Interviewer: The target is the Transposase IS110-like N-terminal domain-containing protein from Oscillospiraceae.

Target sequence: MNPLYVGIDISSSSNVVYFMKPDGTKHSCFPVSNSLDGARLLSNRIVSAITSESLTDLIIGLEATSVYGDSLVCFLREDGNLAPYNKKIHSIPTRLKSSWMLT

Starting minibinder: MKLRIKFDKDNGYNELLKELISKSKAILIVLALYAKDKGIGIEFSDNEEDPSLTIYMPVESEEEGERRAKEIIELIKKILR

Predicted structure:
């Protein structure tokens, strides 16, 4: 397994996207608009990063329960551009201001 | 064996954790994805005055657990650079 890790910080107007390589180091960090154009840019940037780094898998995380995130998740799940890759999309639980927890 | 290791101001990590929590949530999310993929539990407390990071992992010894937890800390330092 050789994944690109993609973290997406959801907001009402734009999203901040962070690409992490399999060894845990940064690939890139950039904004995308919360729109179809933004989703297509993100898709194209994912393909470019996977290709340039010779990766095989795609692991995407977004903040749990966000109206603004639901349309992006739907797009990414159905995107034919990403179909060749073993893709996993996780909704990461956002805890209150005092802690985050993963299991 | 399941090891629990906490990093906070009491062992000198206050400034590192403050810096991590001040970054975009996207960084925290990818760290969470990375940890999940490695079978590592991570709990962040983002209390601005007393932040903490707790790591939970299955290990064969305490020495292994401390080593792997320190590797996570070094990764965080690398991400913040």

All structures and binding changes here are a model's predictions, not measurements.

What does the binder mutation A26V do?

Designer: Ala26, in helix 2, rests against target Val16. With valine, predicted binding is about the same, so the start remains the reference. Val26 also reaches target Ile8, Asp9, Val17 and Tyr18, but binder Ser24 and Lys25 lose their hydrogen bonds to target Asp9, which may offset the added packing.

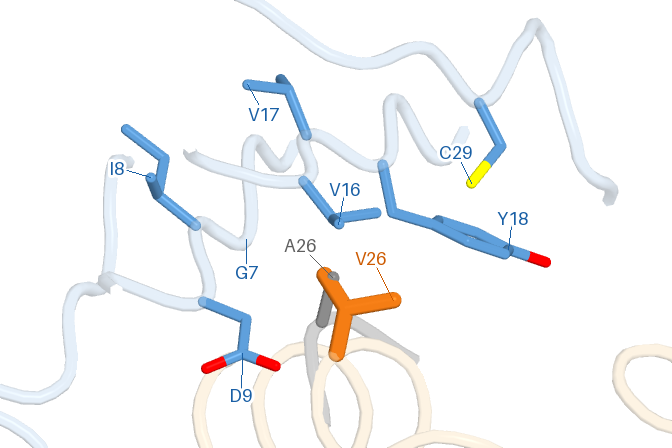
A26V is shown near target Asp9, Val16 and Tyr18, with the old side chain gray, the new one orange and target residues blue. Each close-up shows one of several predicted models, with close polar atoms joined by dashes; only those that persist from model to model count as bonds in the text.

Interviewer: What about A26E+I29A+L33Q+E43R?

Designer: Along helix 2 from Ala26, Ile29 covers target Gly7, Gly61 and Ile92, and Leu33 meets target Ile59, Ile60, Gly61 and His90. Glu43, in strand 2, grazes target Trp100 and Met101. Predicted binding is far weaker, and no reliable pose emerges. Stripping hydrophobic side chains from the helix face is a likely cause, though no mutation is isolated.

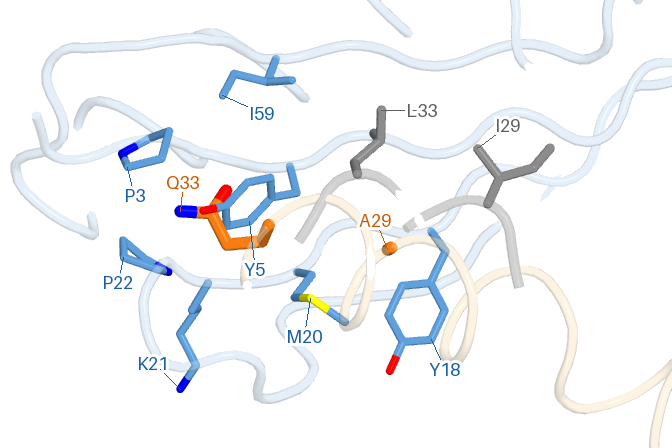
L33Q and I29A are shown with target Tyr5, Tyr18, Met20 and Ile59.

Interviewer: How does L28F fare?

Designer: Leu28, in helix 2, has no consistent partner on the target. The predicted effect is negative. The phenylalanine reaches target Trp100 and binder Ile79 gains target Tyr18, so the contacts don't explain the decline.

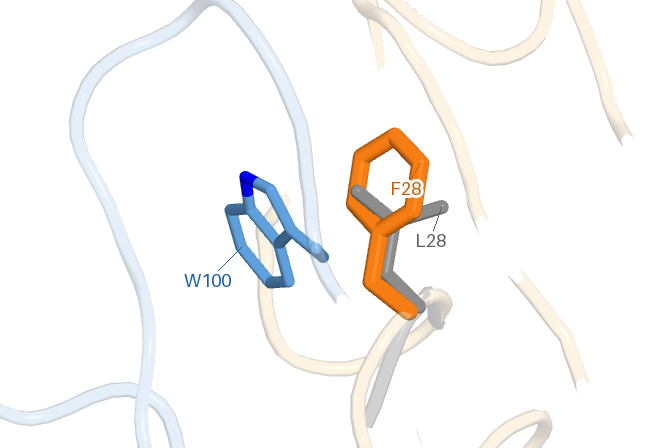
L28F is shown beside target Trp100.

Interviewer: And S24E+D37E+D46E+L75M?

Designer: Loop residue Ser24 hydrogen-bonds to target Asp9, and Asp37 in helix 2 to target Tyr5. Asp46 sits free in a loop, while Leu75 in helix 3 touches target Gly24. The modelled interaction hardly changes. Glu37 and Glu46 form salt bridges with target Lys88 and Arg95, respectively, but Glu24 puts a negative charge near target Asp9. Attraction and repulsion may cancel.

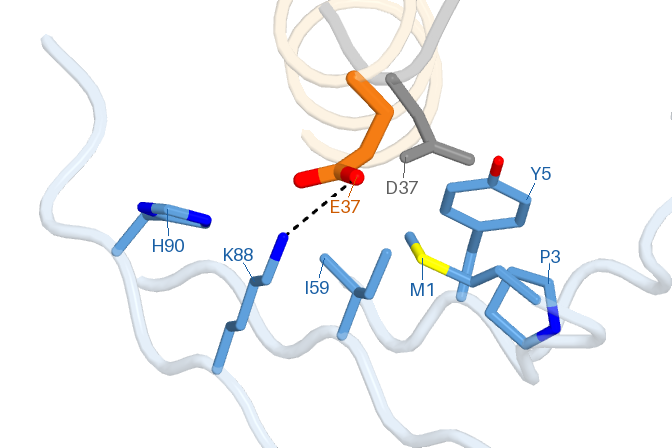
D37E is shown with target Met1, Tyr5, Ile59 and Lys88.

Interviewer: What happens with A26P?

Designer: Replacing the alanine next to target Val16 with proline is expected to hurt. Pro26 adds contacts with target Asp9 and Tyr18, while the hydrogen bonds to that aspartate disappear. Valine loses those too without a net penalty, so proline's constrained backbone and missing amide hydrogen may be the trouble.

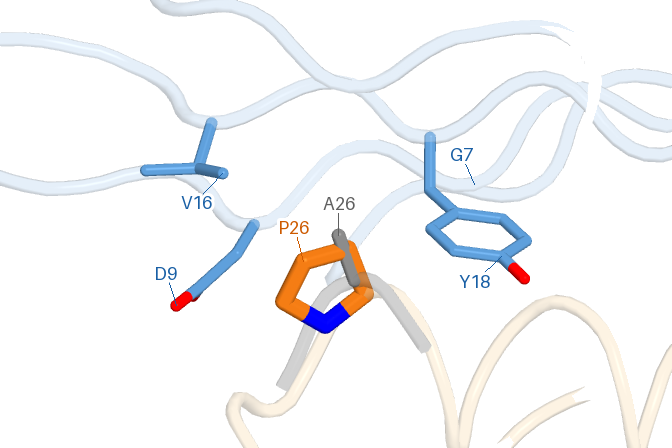
A26P is shown among target Gly7, Asp9, Val16 and Tyr18.

Interviewer: What of V30L+I42F+E43M+L75I?

Designer: Val30, in helix 2, nestles among target Tyr5, Val6, Tyr18 and Met20. Ile42 and Glu43 in strand 2 skim target Trp100, and Leu75 meets target Gly24. The modelled interface deteriorates. Leu30 adds target Gly7 as binder Ile29 loses it, Met43 lies along target Lys97 to Ser99, Phe42 stays peripheral, and Ile75 keeps its partner. Leucine may crowd the helix face, but the other mutations could contribute.

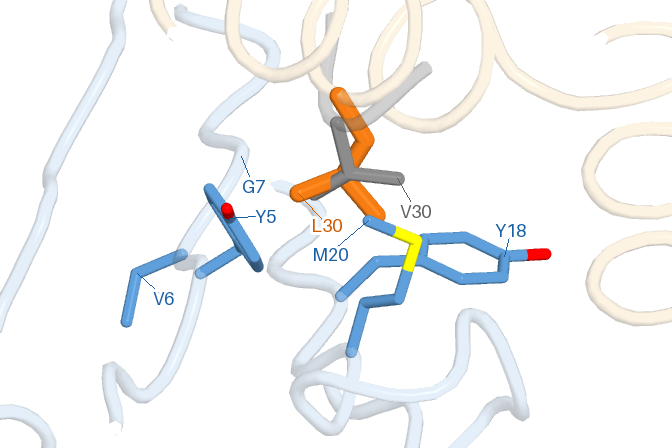
V30L is shown with target Tyr5, Gly7, Tyr18 and Met20.

Interviewer: How about S45G+N47R+L75V+I79V?

Designer: Ser45 in strand 2 and Asn47 in a loop make no lasting contact, while Leu75 and Ile79 in helix 3 touch target Gly24 and Met20, respectively. Predicted binding stays level. Val75 keeps its contact, Val79 only brushes the target, and Gly45 and Arg47 add little. Helix 3 seems to tolerate smaller hydrophobic side chains.

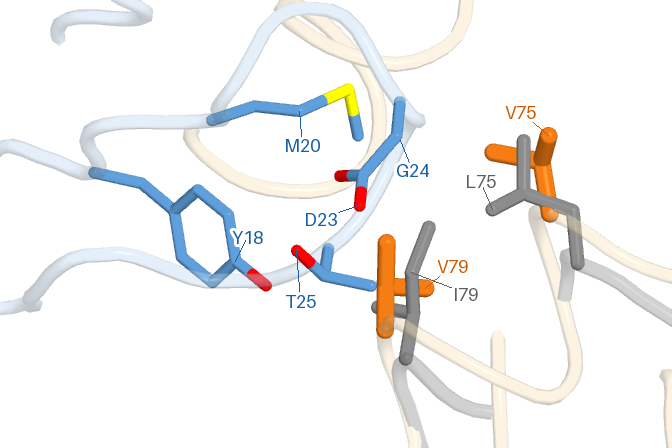
I79V and L75V are shown near target Tyr18, Met20 and Gly24.

Interviewer: What does A26V+A32G+E43R+F44L do?

Designer: Ala26 touches target Val16, and Glu43 grazes target Trp100 and Met101. Ala32 in helix 2 and Phe44 in strand 2 lack regular partners. The modelled interface improves, and this variant becomes the reference.

Val26 again spreads over target Ile8, Asp9 and Val16 to Tyr18, and Gly32 lightly touches target Ile92 and Leu102. Arg43 lies against target Ser99 and Met101, while Leu44 forms a backbone-to-backbone hydrogen bond with target Trp100. Since A26V alone is neutral, the gain probably needs at least one of the others, perhaps through strand pairing with the target's C-terminal segment.

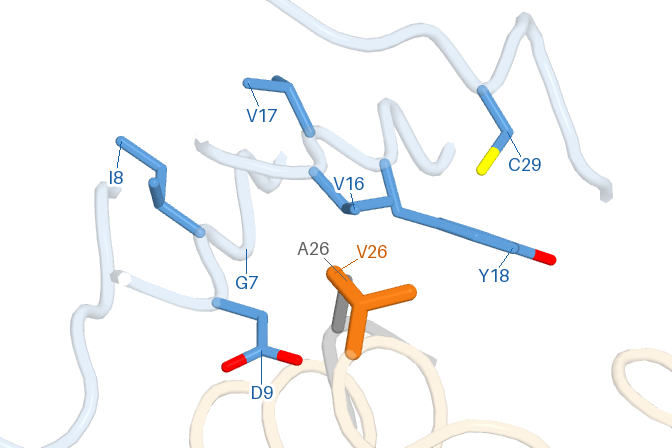
A26V is shown with target Ile8, Asp9, Val16, Val17 and Tyr18.

Interviewer: And I40V on that reference?

Designer: Ile40, in a loop, just reaches target Leu102 and Thr103. The predicted effect is neutral. Valine keeps only a faint contact with the threonine, suggesting that the missing methyl group matters little.

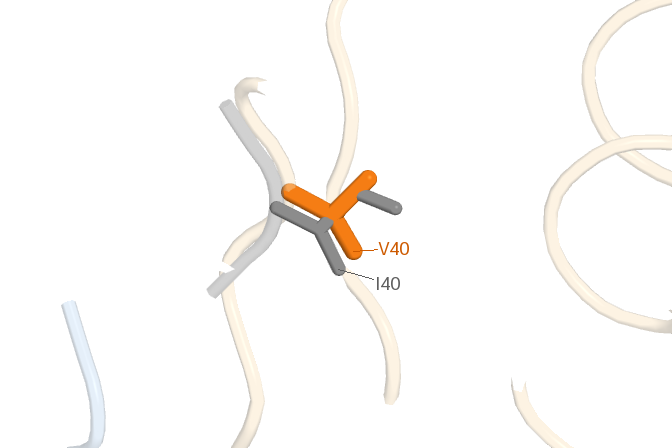
I40V is shown with no target residue close enough to draw.

Interviewer: What about V30K?

Designer: Val30 now sits against target Tyr18 and Met20. The modelled interaction gets much weaker, and the binder cannot be placed with confidence. Lysine probably brings a charge into a hydrophobic patch where nothing makes up for its lost water.

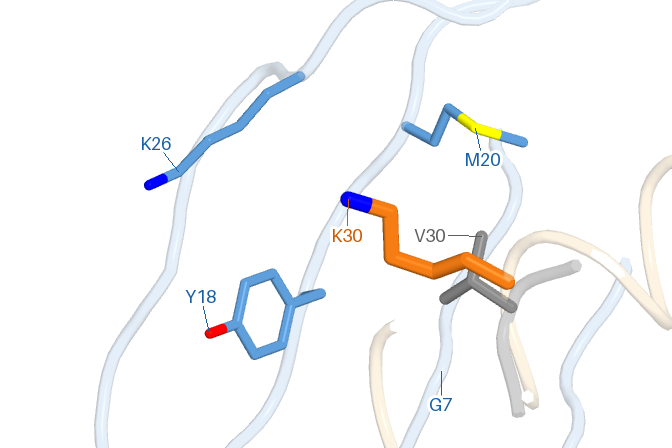
V30K is shown with target Gly7, Tyr18, Met20 and Lys26.

Interviewer: How does V26I+V30T+L33W+K78R come out?

Designer: Val26, Val30 and Leu33 lie across the target's strands, meeting its Val16, Met20 and Gly61, among others. Lys78 in helix 3 hydrogen-bonds to the backbone of target Asp23. This combination is expected to hurt badly, and it gives no trustworthy pose. Tryptophan may be too bulky and threonine too polar for this face, but their effects can't be separated.

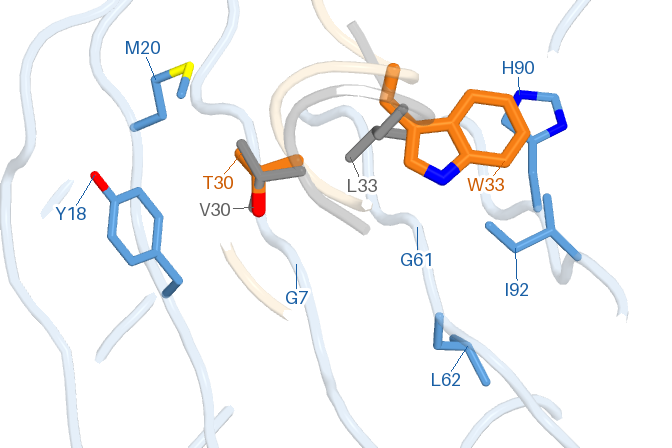
L33W and V30T are shown with target Tyr18, Met20, Gly61 and His90.

Interviewer: And V30A+D37N+R43V+L75K?

Designer: Val30 contacts target Tyr18 and Met20, Asp37 bonds to target Tyr5, Arg43 meets target Ser99 and Met101, and Leu75 covers target Met20 and Gly24. The predicted effect is strongly negative. Ala30 and Asn37 keep their partners, and Val43 touches target Trp100 and Met101. Lys75 gives up the packing and replaces binder Lys78 in bonding to target Asp23. Thinner hydrophobic cover around target Met20 could be responsible.

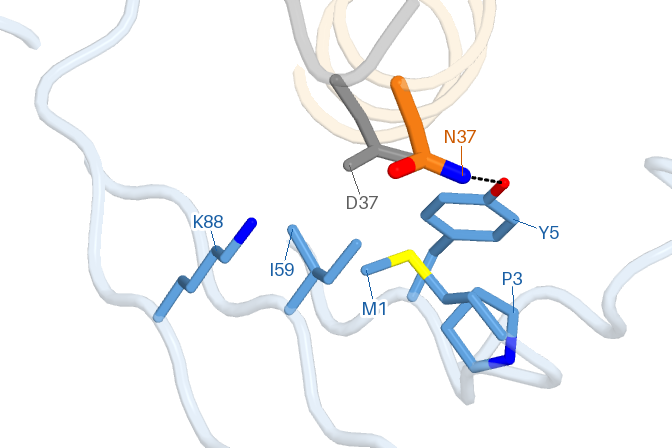
D37N is shown near target Tyr5, Ile59 and Lys88.

Interviewer: What happens with I79L?

Designer: Ile79, in helix 3, leans on target Met20. Predicted binding is stronger with leucine, so this becomes the reference. Leu79 contacts target Tyr18 instead. The two side chains are the same size, so branching farther from the backbone probably gives a better fit against the aromatic ring.

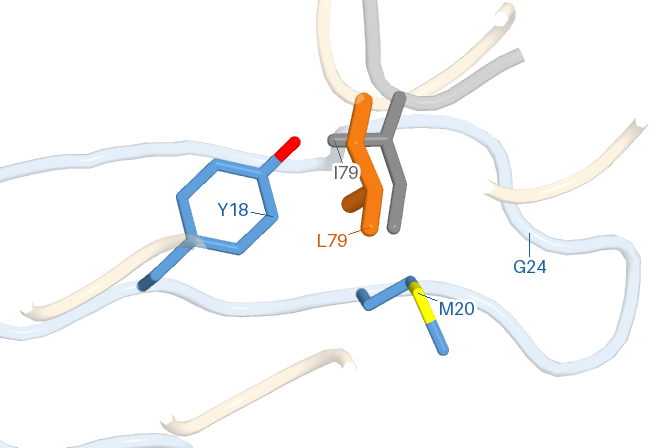
I79L is shown with target Tyr18, Met20 and Gly24.

Interviewer: What of D50N?

Designer: Asp50 is a loop residue with no stable target contact. The modelled interaction is essentially unchanged, and the reference stays. Asn50 finds no partner either. Elsewhere, binder Ile40 and Ile42 gain backbone hydrogen bonds to target Thr103 while contacts with target Ser99 and Met101 drop away, apparently an even trade.

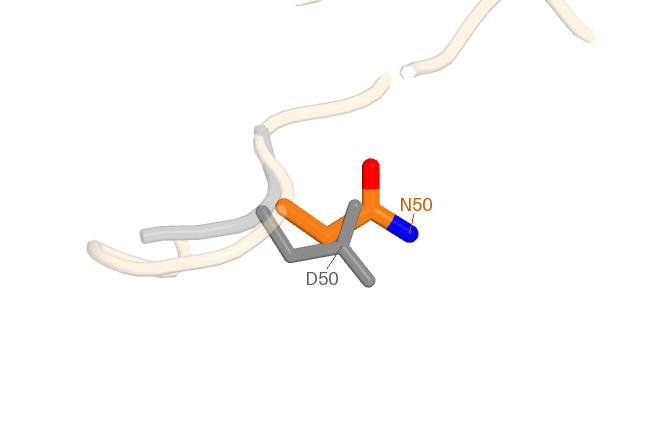
D50N is shown with no target residue near enough to appear.

Interviewer: How about D37H?

Designer: Asp37 hydrogen-bonds to target Tyr5 and touches target Ile59. Predicted binding holds steady. Histidine loses the bond but rests against target Met1, Tyr5 and Ile59, so that bond appears replaceable.

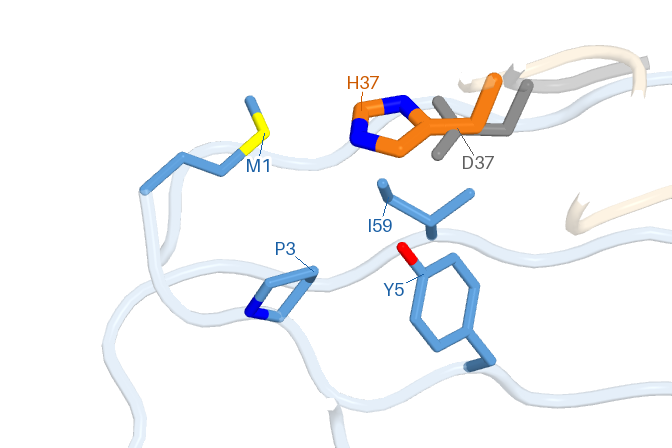
D37H is shown beside target Met1, Tyr5 and Ile59.

Interviewer: What does V26A+L33A+K36V+G41E do?

Designer: Val26 meets target Ile8, Asp9, Val16 and Tyr18, while Leu33 spans target Tyr5, Ile59 to Gly61, His90 and Ile92. Lys36 in helix 2 touches target His90, and Gly41 in strand 2 grazes target Leu102. The modelled interface deteriorates. Ala26 retains only target Val16, and Ala33 scarcely reaches its neighbours. Val36 keeps the histidine contact, and Glu41 meets target Met101. Lost hydrophobic bulk at the two alanines is a plausible cause.

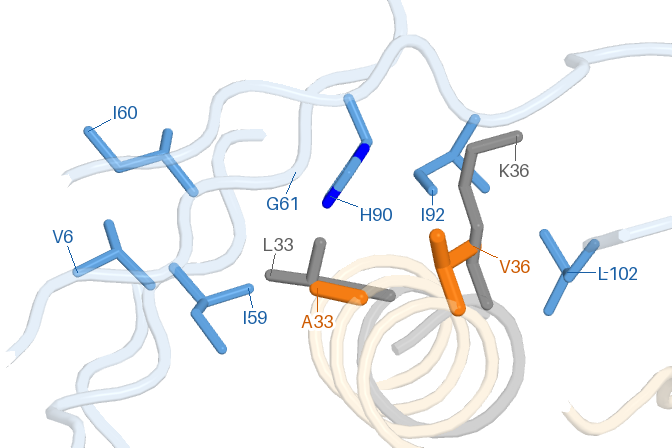
L33A and K36V are shown with target Ile59, Gly61, His90 and Ile92.

Interviewer: And K2R+L28Y+I29M+Y56R?

Designer: Lys2 in strand 1 has no regular partner, and Leu28 skims target Leu96. Ile29 sits on target Gly7, Asp9 and Ile92, and Tyr56 in strand 3 on target Met101. Predicted binding is far weaker. Tyr28 packs against target Trp100 and bonds to its backbone, Met29 shifts toward target Ile8 and Leu62, Arg56 nearly loses contact, and Arg2 stays free. Binder Leu33, Lys36 and Leu75 also shed contacts, suggesting that the helices sit less well.

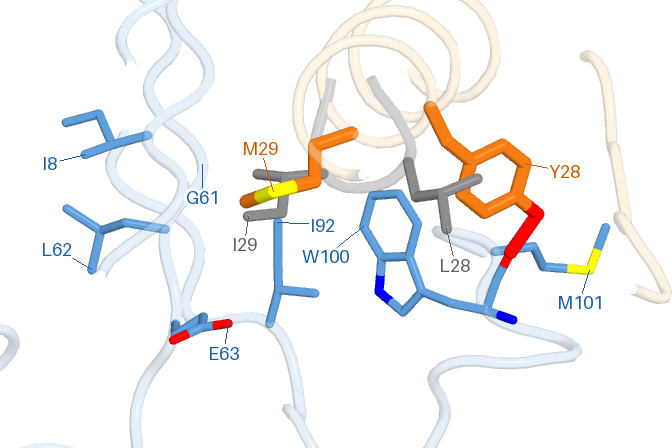
I29M and L28Y are shown with target Ile8, Leu62, Ile92 and Trp100.

Interviewer: Which design is best overall?

Designer: The one carrying A26V+A32G+E43R+F44L+I79L. Its predicted binding is far stronger than the start's, and its interface is modelled with confidence.

Final sequence: MKLRIKFDKDNGYNELLKELISKSKVILIVLGLYAKDKGIGIRLSDNEEDPSLTIYMPVESEEEGERRAKEIIELIKKLLR

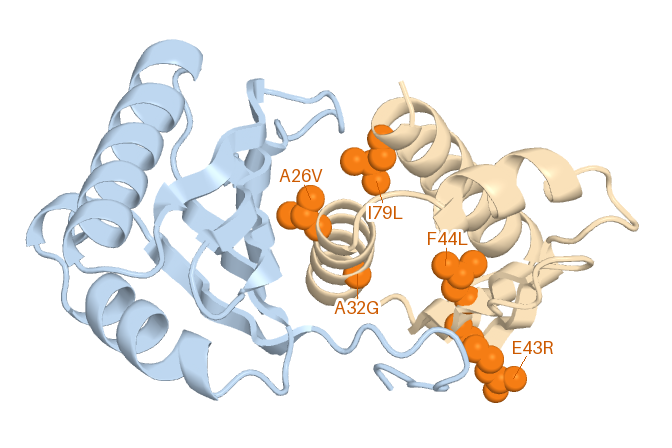
The final complex is shown with the target pale blue, the binder pale orange and side chains that differ from the start as orange spheres.

Interviewer: What does this target want from a binder?

Designer: The predictions favor a helix laying medium-sized hydrophobic side chains across the target's strands. Binder Val26 and Ile29 cover the area around target Asp9, Val30 meets target Tyr18 and Met20, and Leu33 fills the space over target Gly61. Binder Ile27, Tyr34, Leu75 and Leu79 extend the cover around target Tyr18 and Met20, with leucine preferred to isoleucine at 79.

Polar contacts line the rim: binder Lys25 pairs with target Glu63, Lys78 with the backbone of target Asp23, and Arg43 with target Ser99. Arg43 is supported only as part of a set with binder Val26, Gly32 and Leu44. Binder positions 37, 40 and 50 tolerate the single changes tried.

The predictions disfavor proline at binder position 26, lysine at 30 and aromatic rings at 28, even though those rings add contacts. Every variant that replaces binder Ile29, Val30 or Leu33 has weaker predicted binding. Most of those carry other mutations too, but the pattern favors keeping the size and hydrophobic character of these three residues.